The target is CheW from Caldicellulosiruptor: MEQYLIFRLADEHYGLNVNNIENIEKLMPITRVPHTKEYVKGVINLRGEIVPVIDLREKIGVEKEDFGEETRILIVNWKSEFKVGLIIDEVLDVVYLSKEDFDQATRDRNEFKFSIAKYNGLLINIINLEDVLFEKTEEV

The starting binder is a nanobody, numbered sequentially along its chain: QVQLVESGGGLVRTGGSLRLSCAASGSLSFLHIWKWYRQAPGLQREWIATIFKDKPNRYASSVEGRFTGSRENEETVYLYLNNLEPEDTAVYYCEVVDALHMERYWGQGTQVTVSS

Predicted structure:
Amino acid sequence: MEQYLIFRLADEHYGLNVNNIENIEKLMPITRVPHTKEYVKGVINLRGEIVPVIDLREKIGVEKEDFGEETRILIVNWKSEFKVGLIIDEVLDVVYLSKEDFDQATRDRNEFKFSIAKYNGLLINIINLEDVLFEKTEEV
Amino acid sequence: QVQLVESGGGLVRTGGSLRLSCAASGSLSFLHIWKWYRQAPGLQREWIATIFKDKPNRYASSVEGRFTGSRENEETVYLYLNNLEPEDTAVYYCEVVDALHMERYWGQGTQVTVSS
Repeated sequence: MEQYLIFRLADEHYGLNVNNIENIEKLMPITRVPHTKEYVKGVINLRGEIVPVIDLREKIGVEKEDFGEETRILIVNWKSEFKVGLIIDEVLDVVYLSKEDFDQATRDRNEFKFSIAKYNGLLINIINLEDVLFEKTEEV
Repeated sequence: QVQLVESGGGLVRTGGSLRLSCAASGSLSFLHIWKWYRQAPGLQREWIATIFKDKPNRYASSVEGRFTGSRENEETVYLYLNNLEPEDTAVYYCEVVDALHMERYWGQGTQVTVSS
């Protein structure tokens, strides 16, 4: 049984293991960096640390809505090596999920494959952080 | 865009030392980290070191105390292999993770062979 942050991207629900999450920030000014992919919005200064910010909606290919009051920057820590900010539309809950909550099926969206969990009548797309951050490398 | 070239591998006796280098061609963003891996025949690729710009490096327990990584500059890092054992025989790979562009680059590897 592990803890997951449940959040919304457009009209879909996503979950990320809390072990990957450092903090949740309100939207703040993002400094653009030229010559990046569209989903890299730039960098933020988080208490003296420069953190890149990506728009998770654009990365996954979900419909992009304008920023709102519920928009958050989810600060994740990949393998304790670097931090990344993920723009999400709304934080919904923090829940415990066990093996019984997971479906055998997966869900595909573009090149991404998500495990599915059921929680309170919702289907939750479970994110593997590495798969979402990096494009899959062509096999050598 | 970015290509990595490892060098410095070779044949060495047990107890010997080598210095591996990894050089990037092309521009890396100001937010990048370097990683070293190795792969022995028939085994999975094993992470051995992560080299940071502004904090202490991290090492796998199998090499800690014997291997030391360092940055030469923004495009080159070294891995010093000391007190080598036959079990260290592998192809050694470097990887750069560009945290700004969310990209990963791999080198072709360099062979290290440790003889008895």

Nothing here has been measured in a lab: the structures and the effect of each edit are all computed predictions.

## Glycine at 100

What happens when Leu100Gly removes a side chain from the binder's CDR3 loop? The result is a predicted loss. Leucine rests against the target's Val33 and Thr36, which glycine only grazes. New contacts appear elsewhere, but probably cannot make up for the missing nonpolar surface and a floppier loop. The starting design remains the current lead.

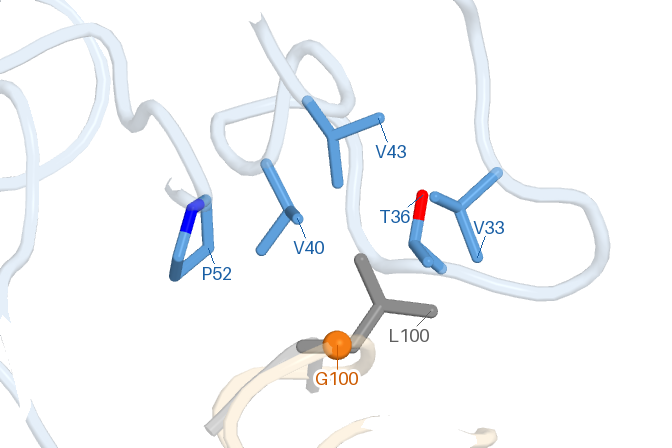
Leu100Gly near target Val33 and Thr36, with the old side chain in gray, the new residue in orange and target residues in blue. In every panel, a dashed line is a polar contact in that particular model; only those that persist from model to model count as bonds in the text.

## Phenylalanine at 101

How does a different ring fare next door, with His101Phe? It is expected to help, and this mutant becomes the current lead. Both rings lie against target Thr36, but the less polar phenylalanine may suit threonine's methyl group better. Binder Met102 also gains a backbone hydrogen bond to target Lys37 and contact with target Tyr39, although a few interactions elsewhere drop away.

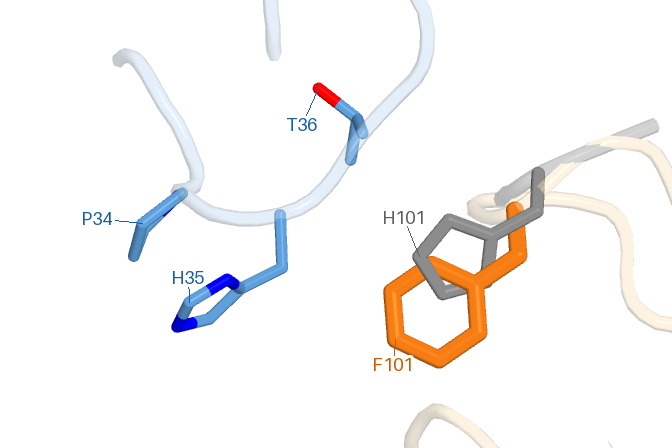
His101Phe beside target Pro34, His35 and Thr36.

## Tyrosine at 101

Does adding a hydroxyl with Phe101Tyr matter? The prediction is essentially unchanged. Tyrosine meets target Thr36 as phenylalanine does, and its hydroxyl finds no new partner. The current lead keeps Phe101.

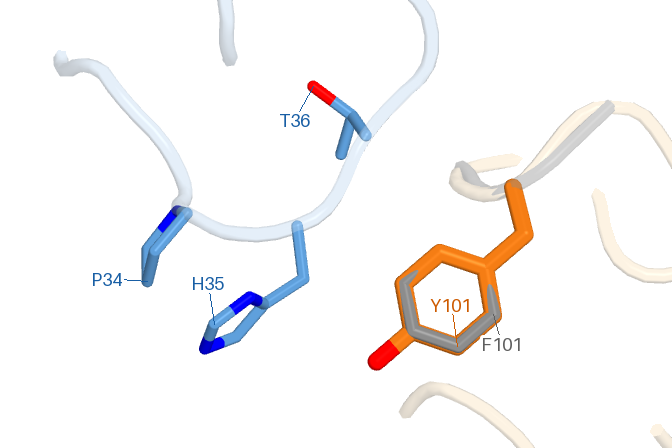
Phe101Tyr with target Pro34, His35 and Thr36.

## Phenylalanine at 97

What does extra bulk do in CDR3, with Val97Phe? This edit is expected to hurt, so valine stays. Valine nestles among three target aromatics, Trp78, Phe82 and Phe134, while phenylalanine keeps only the last two. Binder Thr50 also loses its hydrogen bond to target Glu81, suggesting that the larger ring shifts the surrounding interface.

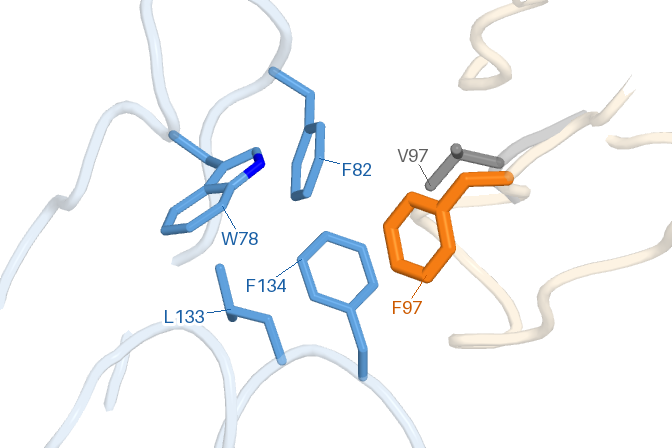
Val97Phe among target Trp78, Phe82, Leu133 and Phe134.

## Lysine at 101

What if Phe101Lys swaps the ring for a flexible, charged chain? A predicted loss follows, and the edit is dropped. Lysine makes a backbone hydrogen bond to target Lys37, but binder Met102 loses its own. Neither binder position 100 nor 101 now sits against target Thr36, which may be the main cost.

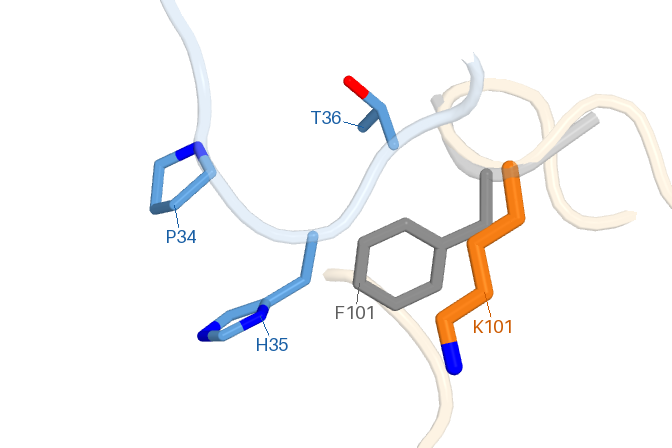
Phe101Lys near target Pro34, His35 and Thr36.

## Proline at 99

How does CDR3 respond to Ala99Pro? It shows a predicted gain, and the edit joins Phe101 in the current lead. Alanine and proline both touch target Phe82, so the contacts do not explain the difference. Proline restricts the backbone and may hold the loop in a shape that fits.

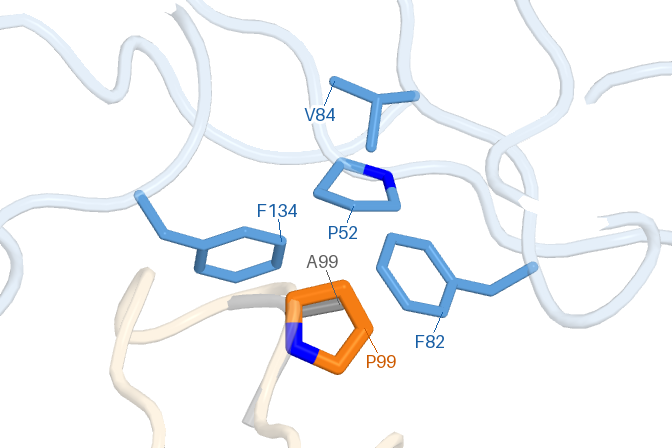
Ala99Pro with target Pro52, Phe82, Val84 and Phe134.

## Arginine at 55

Does Lys55Arg, trading one positive side chain for another in CDR2, change anything? The mutant is predicted to do about as well as the current lead, which keeps lysine. Arginine hydrogen bonds to the backbone of target Ser80 and Glu81, residues that lysine only brushes. Those bonds may just repay the cost of shedding water and fixing a long side chain in place.

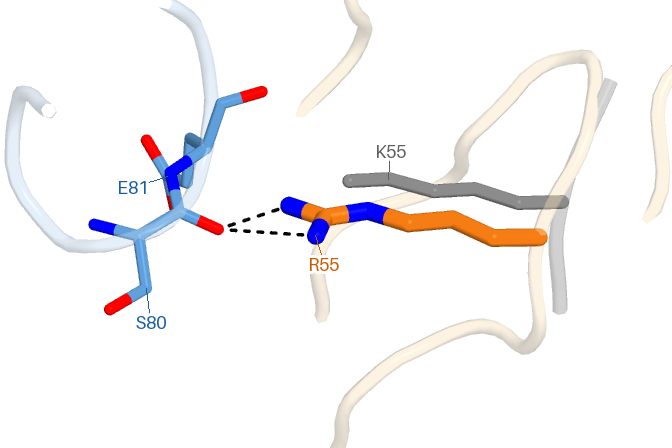
Lys55Arg beside target Ser80 and Glu81.

## Leucine at 102

What comes of Met102Leu, a swap between nonpolar side chains in CDR3? It is expected to hurt, and methionine stays. Methionine reaches the target's Tyr39, Leu133 and Phe134, while its backbone bonds to Lys37. Leucine contacts only target Tyr39 and Val40. Its shorter, branched chain seems unable to span the same patch.

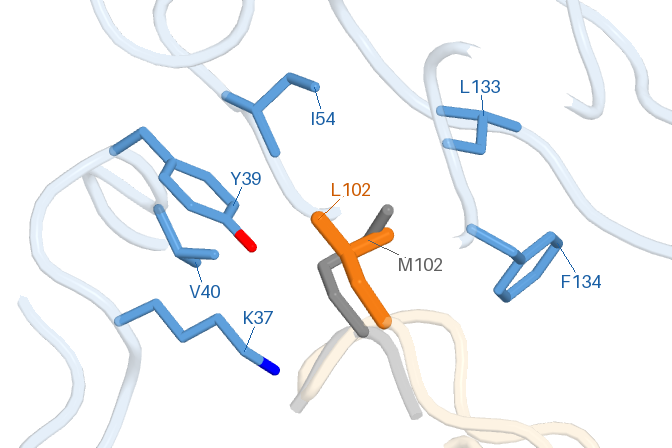
Met102Leu among target Lys37, Tyr39, Val40, Leu133 and Phe134.

## Arginine at 35

What does Lys35Arg do in the binder's CDR1? It brings a predicted gain and is carried into the current lead. Both side chains form a salt bridge with target Glu81 and sit near the like charge of target Lys79. Arginine, however, trades lysine's close packing against Glu81 for contact with target Trp78. Its flat, charged tip plausibly suits a spot shared by an acid and an aromatic ring.

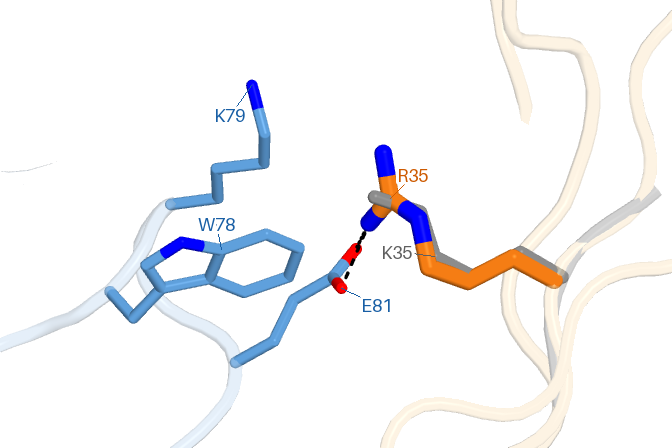
Lys35Arg with target Trp78, Lys79 and Glu81.

## Proline at 103

How does another CDR3 proline, Glu103Pro, fare? The predicted loss is large, so glutamate stays. Its salt bridge with target Lys37 gives way to a proline contact with target Glu135. Binder Met102 also loses its backbone bond to target Lys37 and its contact with Tyr39. Proline probably distorts this stretch as well as removing a useful charge.

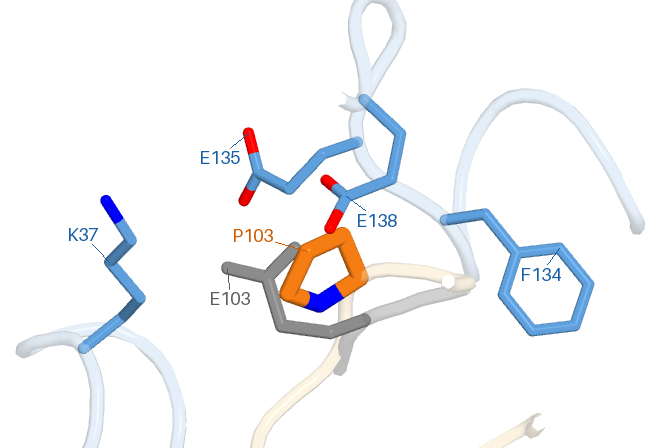
Glu103Pro near target Lys37, Phe134 and Glu135.

## Tyrosine at 104

What if Arg104Tyr puts a neutral ring at the next CDR3 position? The edit is expected to hurt and is left behind. Arginine lies against target Trp78 and Phe134 and forms a salt bridge with target Glu139. Tyrosine keeps Phe134 and adds target Thr137, but gives up the other two. Binder Arg35 also loses touch with Trp78, so the cost may involve both charge and packing.

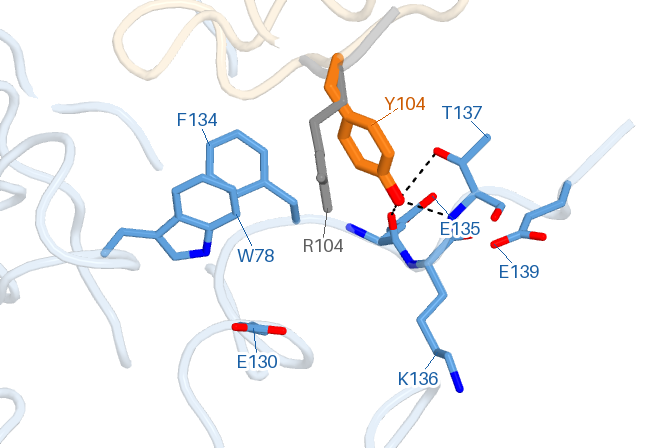
Arg104Tyr among target Trp78, Phe134, Thr137 and Glu139.

## Tryptophan at 50

How does CDR2 take a big aromatic, with Thr50Trp? This mutant is a predicted loss, and the current lead stands. Threonine hydrogen bonds to target Glu81. Tryptophan spreads over target Trp78, Lys79 and Glu81 but lacks that bond. Meanwhile, binder Arg35 loses its salt bridge to Glu81, and binder Arg58 its bond to the Lys79 backbone. The ring appears to crowd a polar network.

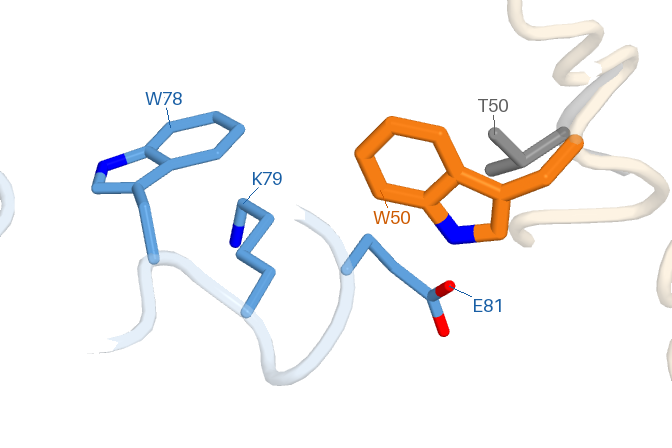
Thr50Trp beside target Trp78, Lys79 and Glu81.

## Asparagine at 101

What about a small polar residue in CDR3, with Phe101Asn? It is expected to hurt, leaving phenylalanine in place. Asparagine only skims target Thr36 and its neighbors, and binder Met102 loses its backbone bond to target Lys37 and its contact with target Phe134. Taken together, the edits here suggest a preference for a largely nonpolar ring.

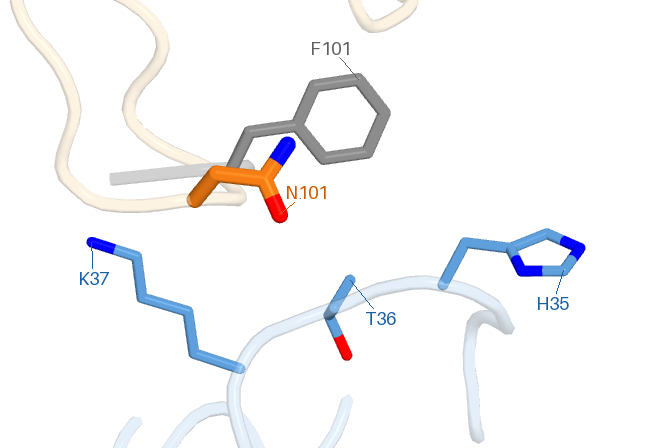
Phe101Asn near target His35, Thr36 and Lys37.

## Glutamate at 98

Does lengthening a CDR3 acid by one carbon, with Asp98Glu, make a difference? It does, as a predicted loss, and aspartate is kept. Aspartate scarcely reaches target Phe134 and glutamate has no consistent partner, so direct contacts explain little. Binder Leu31 and Leu100 lose contact with target Pro52 and Thr36, respectively, hinting that aspartate supports the shape of the loops.

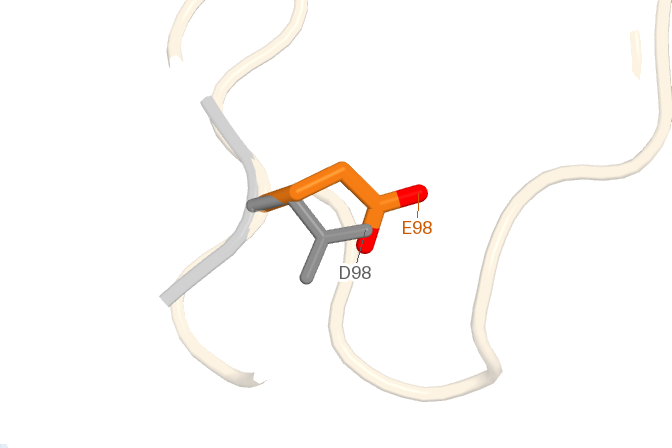
Asp98Glu, with no target residue close enough to be drawn.

## Tryptophan at 52

What does a larger ring do in CDR2, with Phe52Trp? The predicted effect is neutral, so the current lead keeps phenylalanine. Both rings rest on target Glu81. Tryptophan adds a hydrogen bond to that residue's backbone, but binder Ile33 loses contact with it, and the two changes may cancel.

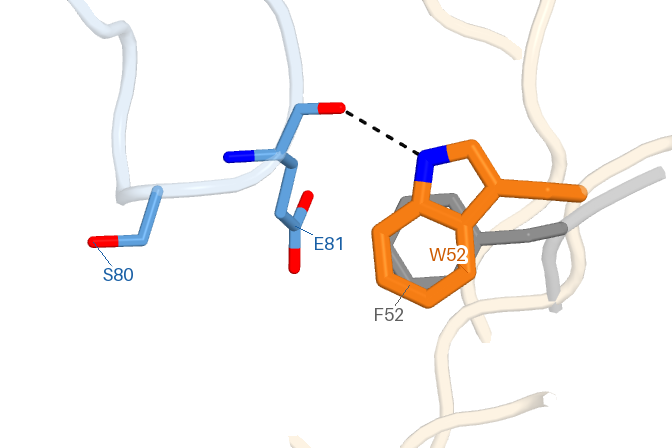
Phe52Trp beside target Ser80 and Glu81.

## Arginine at 50

What happens when Thr50Arg adds a positive charge to CDR2? It is expected to hurt badly, and threonine stays. Arginine replaces threonine's hydrogen bond to target Glu81 with a salt bridge and also bonds to the backbone of target Lys79. Binder Arg58 loses those same two interactions, and binder Arg35 slips off target Trp78. The newcomer seems to displace its neighbors while crowding more charge into an already positive area.

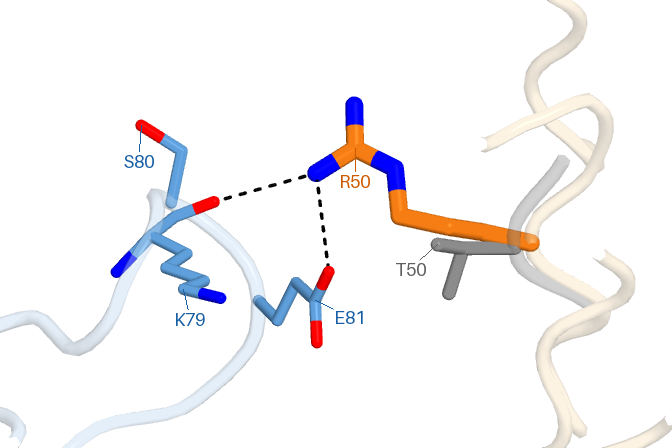
Thr50Arg with target Lys79, Ser80 and Glu81.

## What CheW wants from a binder

The best design is Lys35Arg + Ala99Pro + His101Phe, a large predicted gain over the start, with a confidently modelled interface: QVQLVESGGGLVRTGGSLRLSCAASGSLSFLHIWRWYRQAPGLQREWIATIFKDKPNRYASSVEGRFTGSRENEETVYLYLNNLEPEDTAVYYCEVVDPLFMERYWGQGTQVTVSS

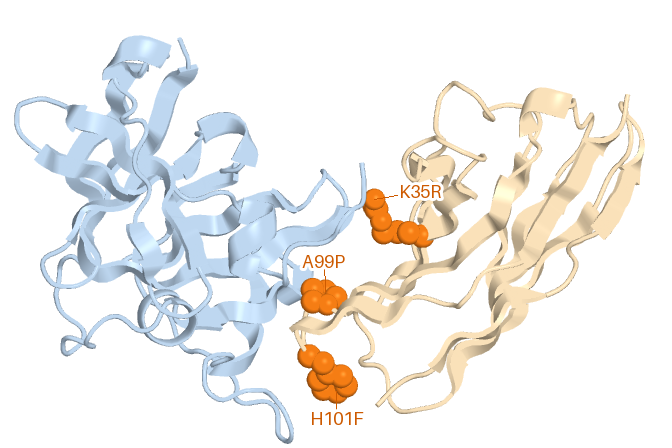
The whole final complex, with the target in pale blue, the binder in pale orange and the side chains that differ from the start as orange spheres.

The predictions favor a CDR3 that fits closely over the target's nonpolar surface. That means compact Val97 among the target's aromatics, rigid Pro99 on target Phe82, Leu100 and a phenylalanine or tyrosine at 101 over target Thr36, and long, flexible Met102 reaching from target Tyr39 to Phe134. Matching charges follow, with binder Glu103 paired to target Lys37 and binder Arg104 to target Glu139.

They also favor an intact polar network around target Glu81, made by the binder's Arg35, Arg58 and small, hydrogen-bonding Thr50, with an aromatic at 52 alongside. Extra hydrogen bonds from binder positions 52 and 55 bring no clear predicted benefit.

On the binder, the predictions argue against bulk at 50 or 97, glycine at 100, lysine or asparagine at 101, and swapping the charges at 103 and 104 for proline and tyrosine. Even the conservative-looking Asp98Glu and Met102Leu are expected to hurt.